A nanobody against an oxidoreductase, one change at a time

The most distinctive feature of this site is a glutamate on an exposed target loop, met in the starting model by three small hydroxyl side chains from a single binder loop. A buried-looking pocket would invite bulk, but a charged, polar edge like this asks for hydrogen bonds and well-placed charge. The target is an NAD(P)H-dependent oxidoreductase from Pseudomonadota, and the binder is a nanobody. Every structure and binding effect described here was computed, not measured in a laboratory.

Target sequence: MSRKLRLLGISGSLRENSYSTALLMALSEATTLEADYEYADIGSLPHFNQDLYVDPLMDSVQKIRDQIAVADGIVISSPEYNHGIPGVLKNALDWASRPHNNSPLRDKPVLILTSSPAFTGGVRAQYQIREALVSALARPVNTPEIVIGNIGTKIVDGQFEDVAAIDFAVAAFKRMSDEINGIS

Starting nanobody: QVQLVETGGGLVQPGGSLRLSCAASGFDFSDRRMGWARQVPGKGLEWVSYISRSGTEYYQDSVKGRFTISRDNAKSTVYLQMNSLKPEDTAVYYCATGAYDKETKRLTISWGQGTQVTVSS

Residues are numbered sequentially along each chain shown, not by an antibody scheme. The glutamate is the target's E161, and the binder's S52, S54 and T56, all in CDR2, were modelled hydrogen-bonding to it. Nearby, the binder's R53 reached the target's D157 and Q159, while R33 in CDR1 paired with the target's E29. CDR3 covered another patch, with Y100 against M25 and Y39, K105 near D41, and L107 against S28, E29 and T32. Each design below was compared with the parent, meaning the best design up to that point.

1. The first change was L107→F, in CDR3. This variant was predicted to bind the target about as tightly as the parent, so the parent stayed. The original leucine touched the target's S28, E29 and T32, whereas the phenylalanine kept only E29. Elsewhere, the binder's R53 gained a hydrogen bond to Q159. Both side chains are nonpolar, which may be why the swap mattered so little.

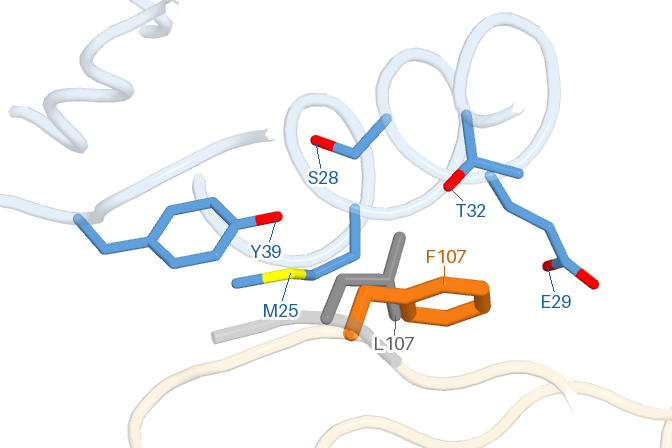
L107→F in close-up, with the old side chain gray, the new one orange, and the target's M25, S28, E29, T32 and Y39 blue. Each close-up shows one of several predicted models, with close polar atoms joined by dashes; some don't hold up in repeat predictions, and the text doesn't count them.

2. Next came a pair, R53→K in CDR2 and L107→M in CDR3. The predicted outcome for engagement of the target was no change, and the parent was kept. K53 still lay against D157 and Q159 but lost the arginine's hydrogen bond to the backbone of D157. M107 kept E29 and gave up S28 and T32. Both swaps preserved the general character of the side chain, positive in one case and nonpolar in the other, which probably softened their effect.

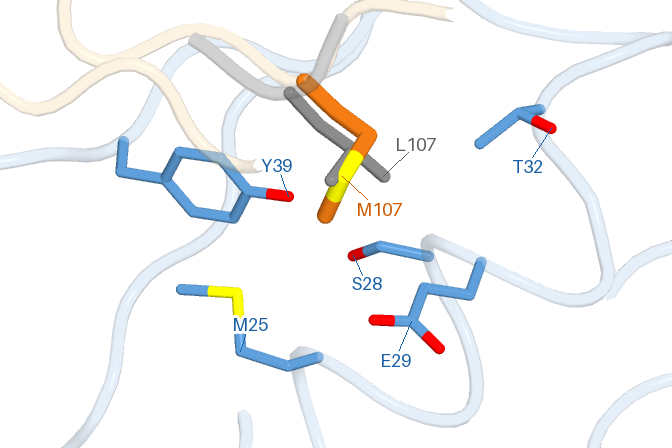
L107→M, one half of the pair, beside the target's M25, S28, E29, T32 and Y39.

3. R53→K was then tried alone. What it did to predicted binding was leave it as it was, and the parent was not replaced. This time the lysine kept everything the arginine had been modelled doing: contact with the target's D157 and Q159, and a hydrogen bond to the backbone of D157. The likely reason is simple, since both side chains are long and positively charged.

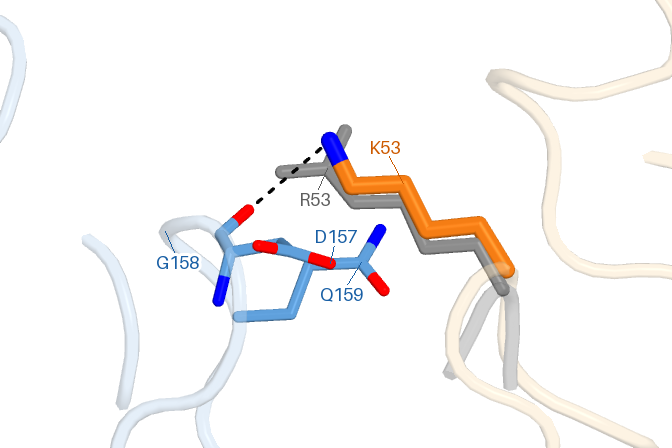
R53→K, with the target's D157, G158 and Q159.

4. Two CDR2 positions changed together, S52→N and T56→V. This design's predicted grip on the target was far looser than before, and it was dropped. In the parent, S52 and T56 both touched E161 and hydrogen-bonded to it. The new complex was not modelled confidently enough to read its contacts. Valine's side chain cannot hydrogen-bond, which may have hurt beside a glutamate, but the pair leaves the blame unassigned.

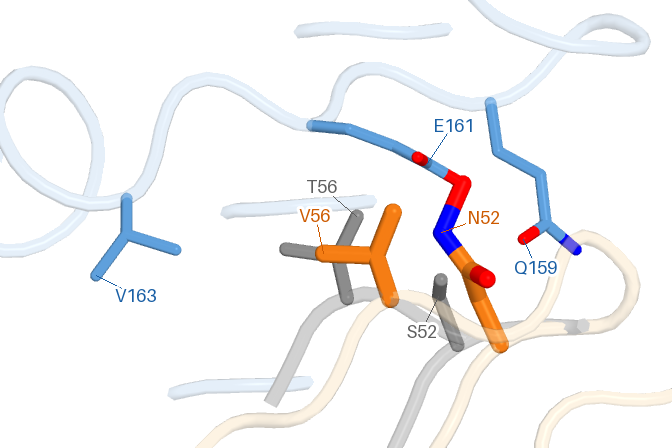
S52→N and T56→V, near the target's Q159, E161 and V163.

5. In CDR3, the change was Y100→M. One would expect this design, compared with the parent, to bind the target just as tightly, so the parent carried on. The methionine lay against the same two target residues as the tyrosine, M25 and Y39. The binder's K105 lost its salt bridge with D41, with no predicted cost overall. Methionine is also large and largely nonpolar, which may explain how it filled in.

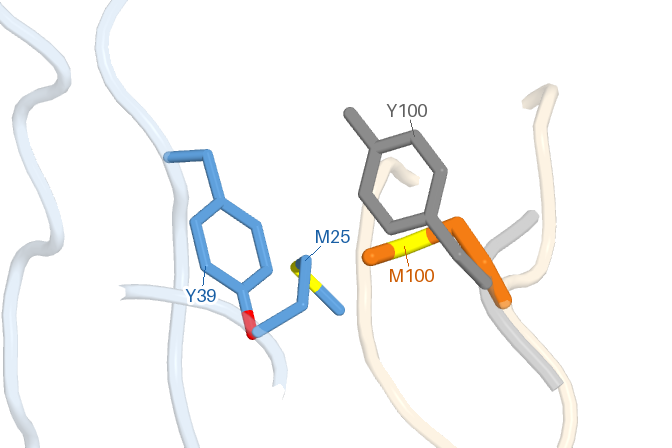
Y100→M, with the target's M25 and Y39.

6. The next change, also in CDR3, was K105→R. This variant was predicted to bind the target more tightly than the parent, and it became the new parent. K105 had formed a salt bridge with the target's D41. R105 kept that, lay against D41 as well, and gained a backbone-to-backbone hydrogen bond with Y39. One drawback appeared, as the binder's R106 came near the target's like-charged R6. Arginine's larger charged group may have suited this acidic spot better.

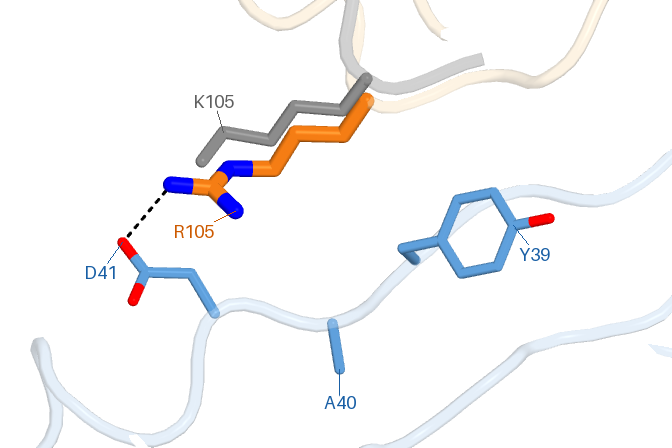
K105→R, with the target's Y39, A40 and D41.

7. At the far end of CDR2, the change was Y58→R. The predicted outcome for engagement of the target was an improvement, and this design was carried forward. In the parent, Y58 made only slight contact with the target's V163 and D167. R58 settled against V163 and I166 and formed a salt bridge with D167. The opposite charges offer a plausible reason for the gain.

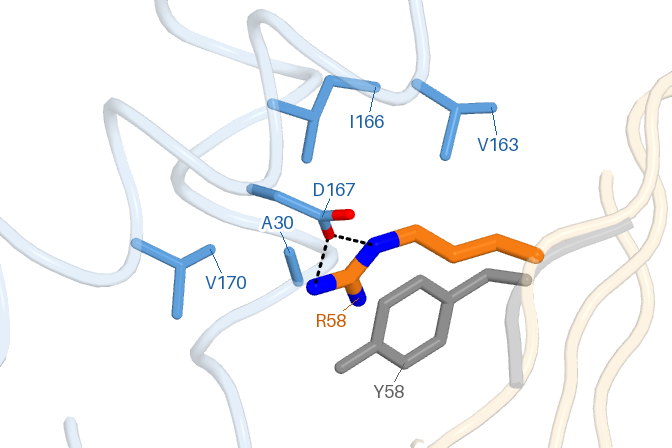
Y58→R, with the target's A30, V163, I166, D167 and V170.

8. Two CDR3 changes arrived together, G98→S and Y100→F. What they did to predicted binding was strengthen it, and the pair was carried forward. G98 had no steady contact with the target, and S98 only grazed E29. F100 kept Y39 but no longer touched M25. Around them, R105 gave up its salt bridge with D41 and hydrogen-bonded to the backbone of Y39, while I109 let go of T32. This mixed set of contacts does not clearly explain the gain, nor does it show which change earned it.

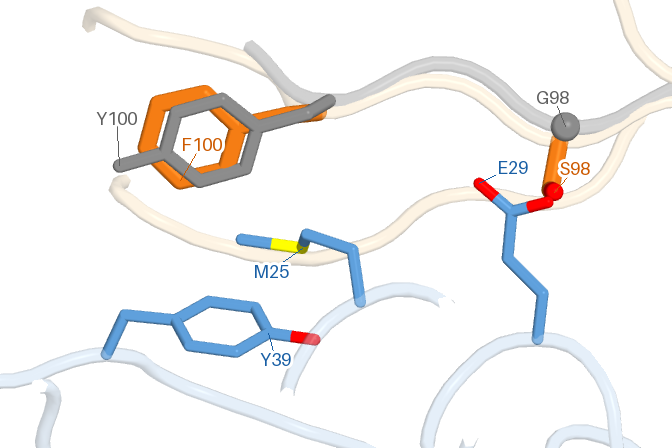
G98→S and Y100→F, with the target's M25, E29 and Y39.

9. Back in CDR2, the change was T56→E. The predicted grip on the target was looser than before, so the parent stayed. T56 had hydrogen-bonded to E161. The new glutamate still touched E161, and V163 too, but set one negative charge near another. The binder's R33 gained a hydrogen bond to the backbone of F160, which evidently did not make up the difference. Repulsion between like charges is the likely cause.

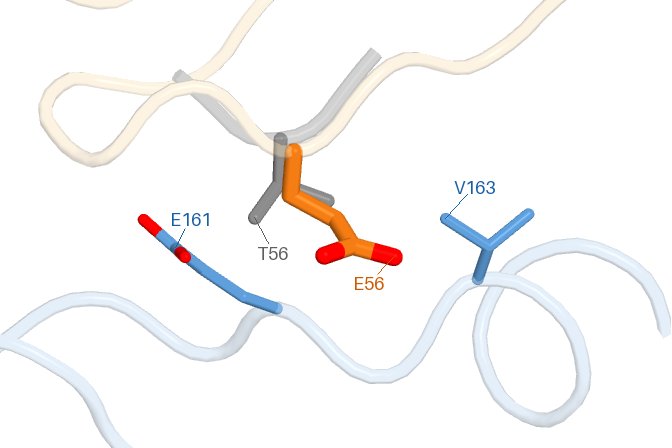
T56→E, with the target's E161 and V163.

10. The same loop then lost two side chains at once, S52→G and T56→G. One would expect this design to bind the target more weakly than the parent, which was retained. Both hydrogen bonds to E161 disappeared, leaving G52 skimming E161 and G56 skimming V163. The binder's D31 and R33 picked up new contacts with Q159, A26 and F160. Glycine has no side chain to offer a glutamate, a probable reason for the loss, though the two positions cannot be separated.

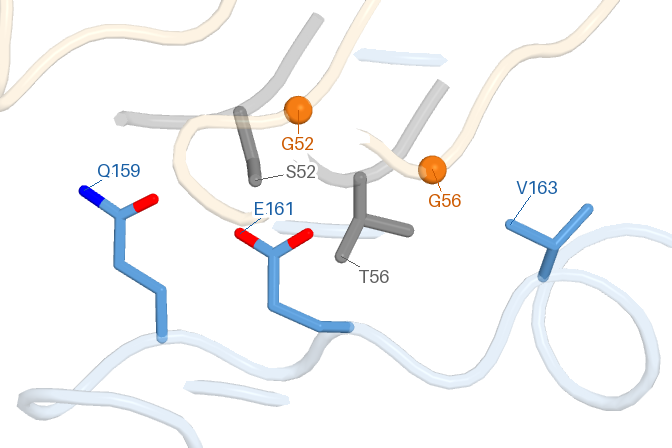
S52→G and T56→G, with the target's Q159, E161 and V163.

11. Two neighbors at the tip of CDR2 changed, R53→Y and S54→W. This variant was predicted to bind the target far less tightly than the parent, and it went no further. R53 had hydrogen-bonded to the backbone of D157, and S54 had touched V156 and hydrogen-bonded to E161. No reliable arrangement emerged for the new pair. Tryptophan is much larger than serine, so crowding is one possibility, but the test cannot divide the loss between them.

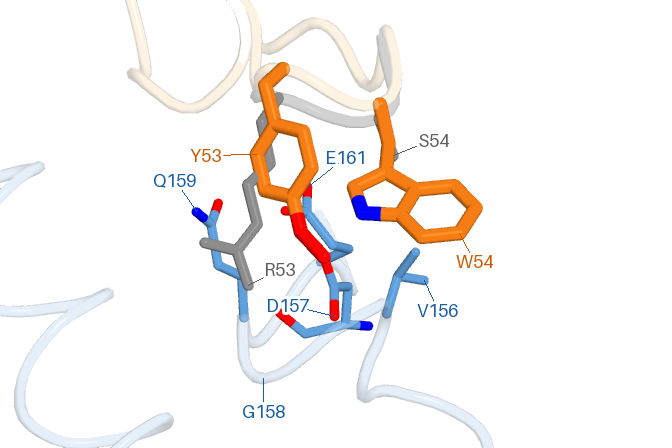
R53→Y and S54→W, with the target's V156, D157, G158, Q159 and E161.

12. The arginine brought in earlier was then replaced, R58→L. The predicted outcome for engagement of the target was a loss, and R58 stayed. Leucine still lay against the target's V163 and I166, but the salt bridge with D167 was gone. With the nonpolar contacts intact, the missing charge is the most likely reason.

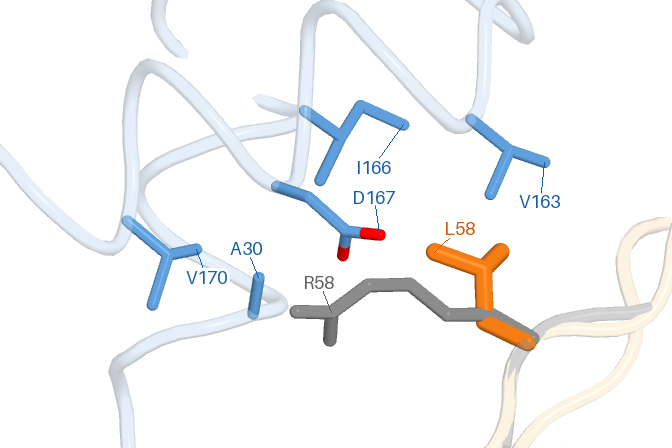
R58→L, with the target's A30, V163, I166, D167 and V170.

13. In CDR3, F100→Y restored the original tyrosine while leaving S98 in place. What this did to predicted binding was leave it as it was, and the parent was kept. Phenylalanine and tyrosine both lay against the target's Y39. They share an aromatic ring, so the extra hydroxyl seems to have mattered little here. By subtraction, the earlier paired gain leans toward G98→S, although that change was never tried alone.

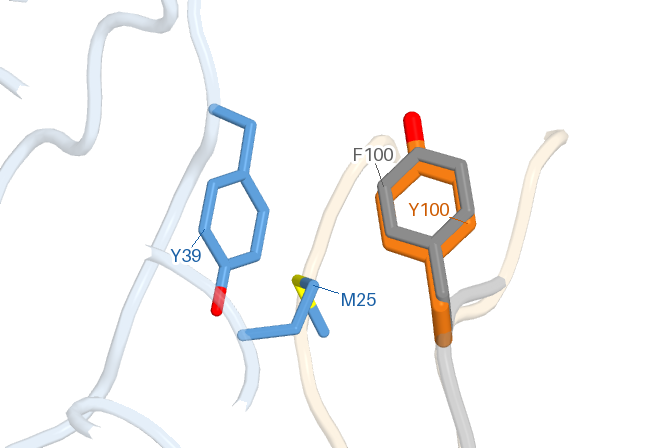
F100→Y, with the target's M25 and Y39.

14. Another CDR2 pair followed, S52→R and E57→A. Its predicted grip on the target was much looser than before, and the parent stayed. On paper the contacts looked richer: R52 formed salt bridges with E29 and E161 and hydrogen-bonded to the backbone of F160, while A57, like E57, only brushed V163. The binder's W47 and I109 also gained contacts with T32. These contacts do not explain the drop.

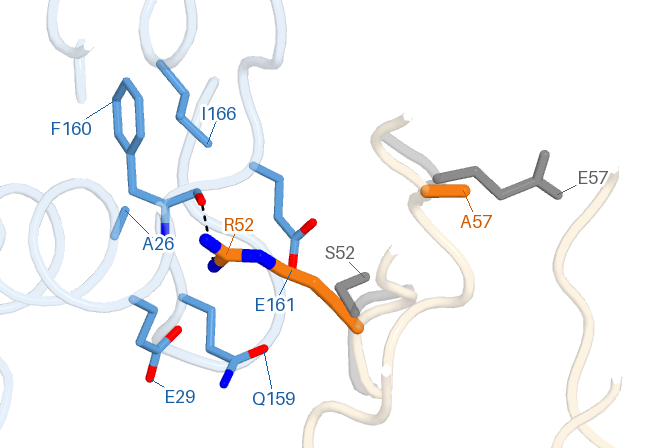
S52→R and E57→A, with the target's A26, E29, Q159, F160, E161 and I166.

15. The last pair was S52→D and E57→L. One would expect this design, compared with the parent, to bind the target more weakly, so it was not adopted. D52 still touched E161 but replaced a hydrogen bond with a nearby like charge, while L57 made the same faint contact with V163 as E57 had. Repulsion at E161 is a reasonable suspect, though the change at 57 came with it.

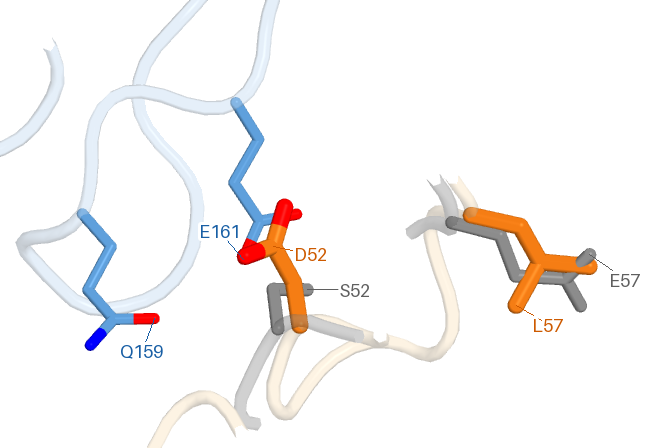
S52→D and E57→L, with the target's Q159 and E161.

The overall best was therefore the design from the eighth trial, carrying K105→R, Y58→R, G98→S and Y100→F. It was predicted to bind far more tightly than the starting nanobody.

Final nanobody: QVQLVETGGGLVQPGGSLRLSCAASGFDFSDRRMGWARQVPGKGLEWVSYISRSGTERYQDSVKGRFTISRDNAKSTVYLQMNSLKPEDTAVYYCATSAFDKETRRLTISWGQGTQVTVSS

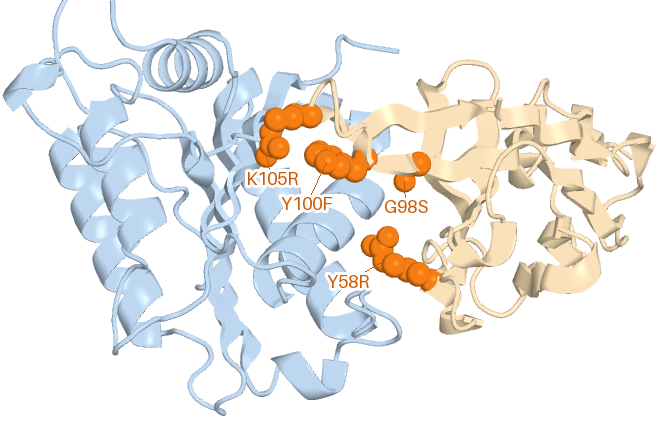
The whole final complex, with the target pale blue, the binder pale orange, and the side chains that differ from the start as orange spheres.

What does this target want from a binder? Around E161, the predictions favor small, uncharged hydroxyl side chains at binder positions 52, 54 and 56. A glutamate at 56 was unfavorable by itself. Every replacement at 52 came with a partner and lost ground, so the case for serine there is strong but not isolated, and the case at 54 rests on one paired test.

Position 58 wants a positive charge facing D167, since both tyrosine and leucine were predicted to be weaker than arginine. Position 105 favors arginine over lysine near Y39 and D41, though its salt bridge with D41 does not seem essential. Position 53 accepts either arginine or lysine beside D157.

Position 100 needs a sizeable, mostly nonpolar side chain against Y39, and tyrosine, phenylalanine and methionine all served. Position 107 is similarly tolerant of nonpolar side chains near E29. Serine at 98 looks helpful, but its reason remains open. Above all, the predictions advise against adding negative charge beside E161, and they warn that extra modelled contacts, as with arginine at 52, do not guarantee a better design.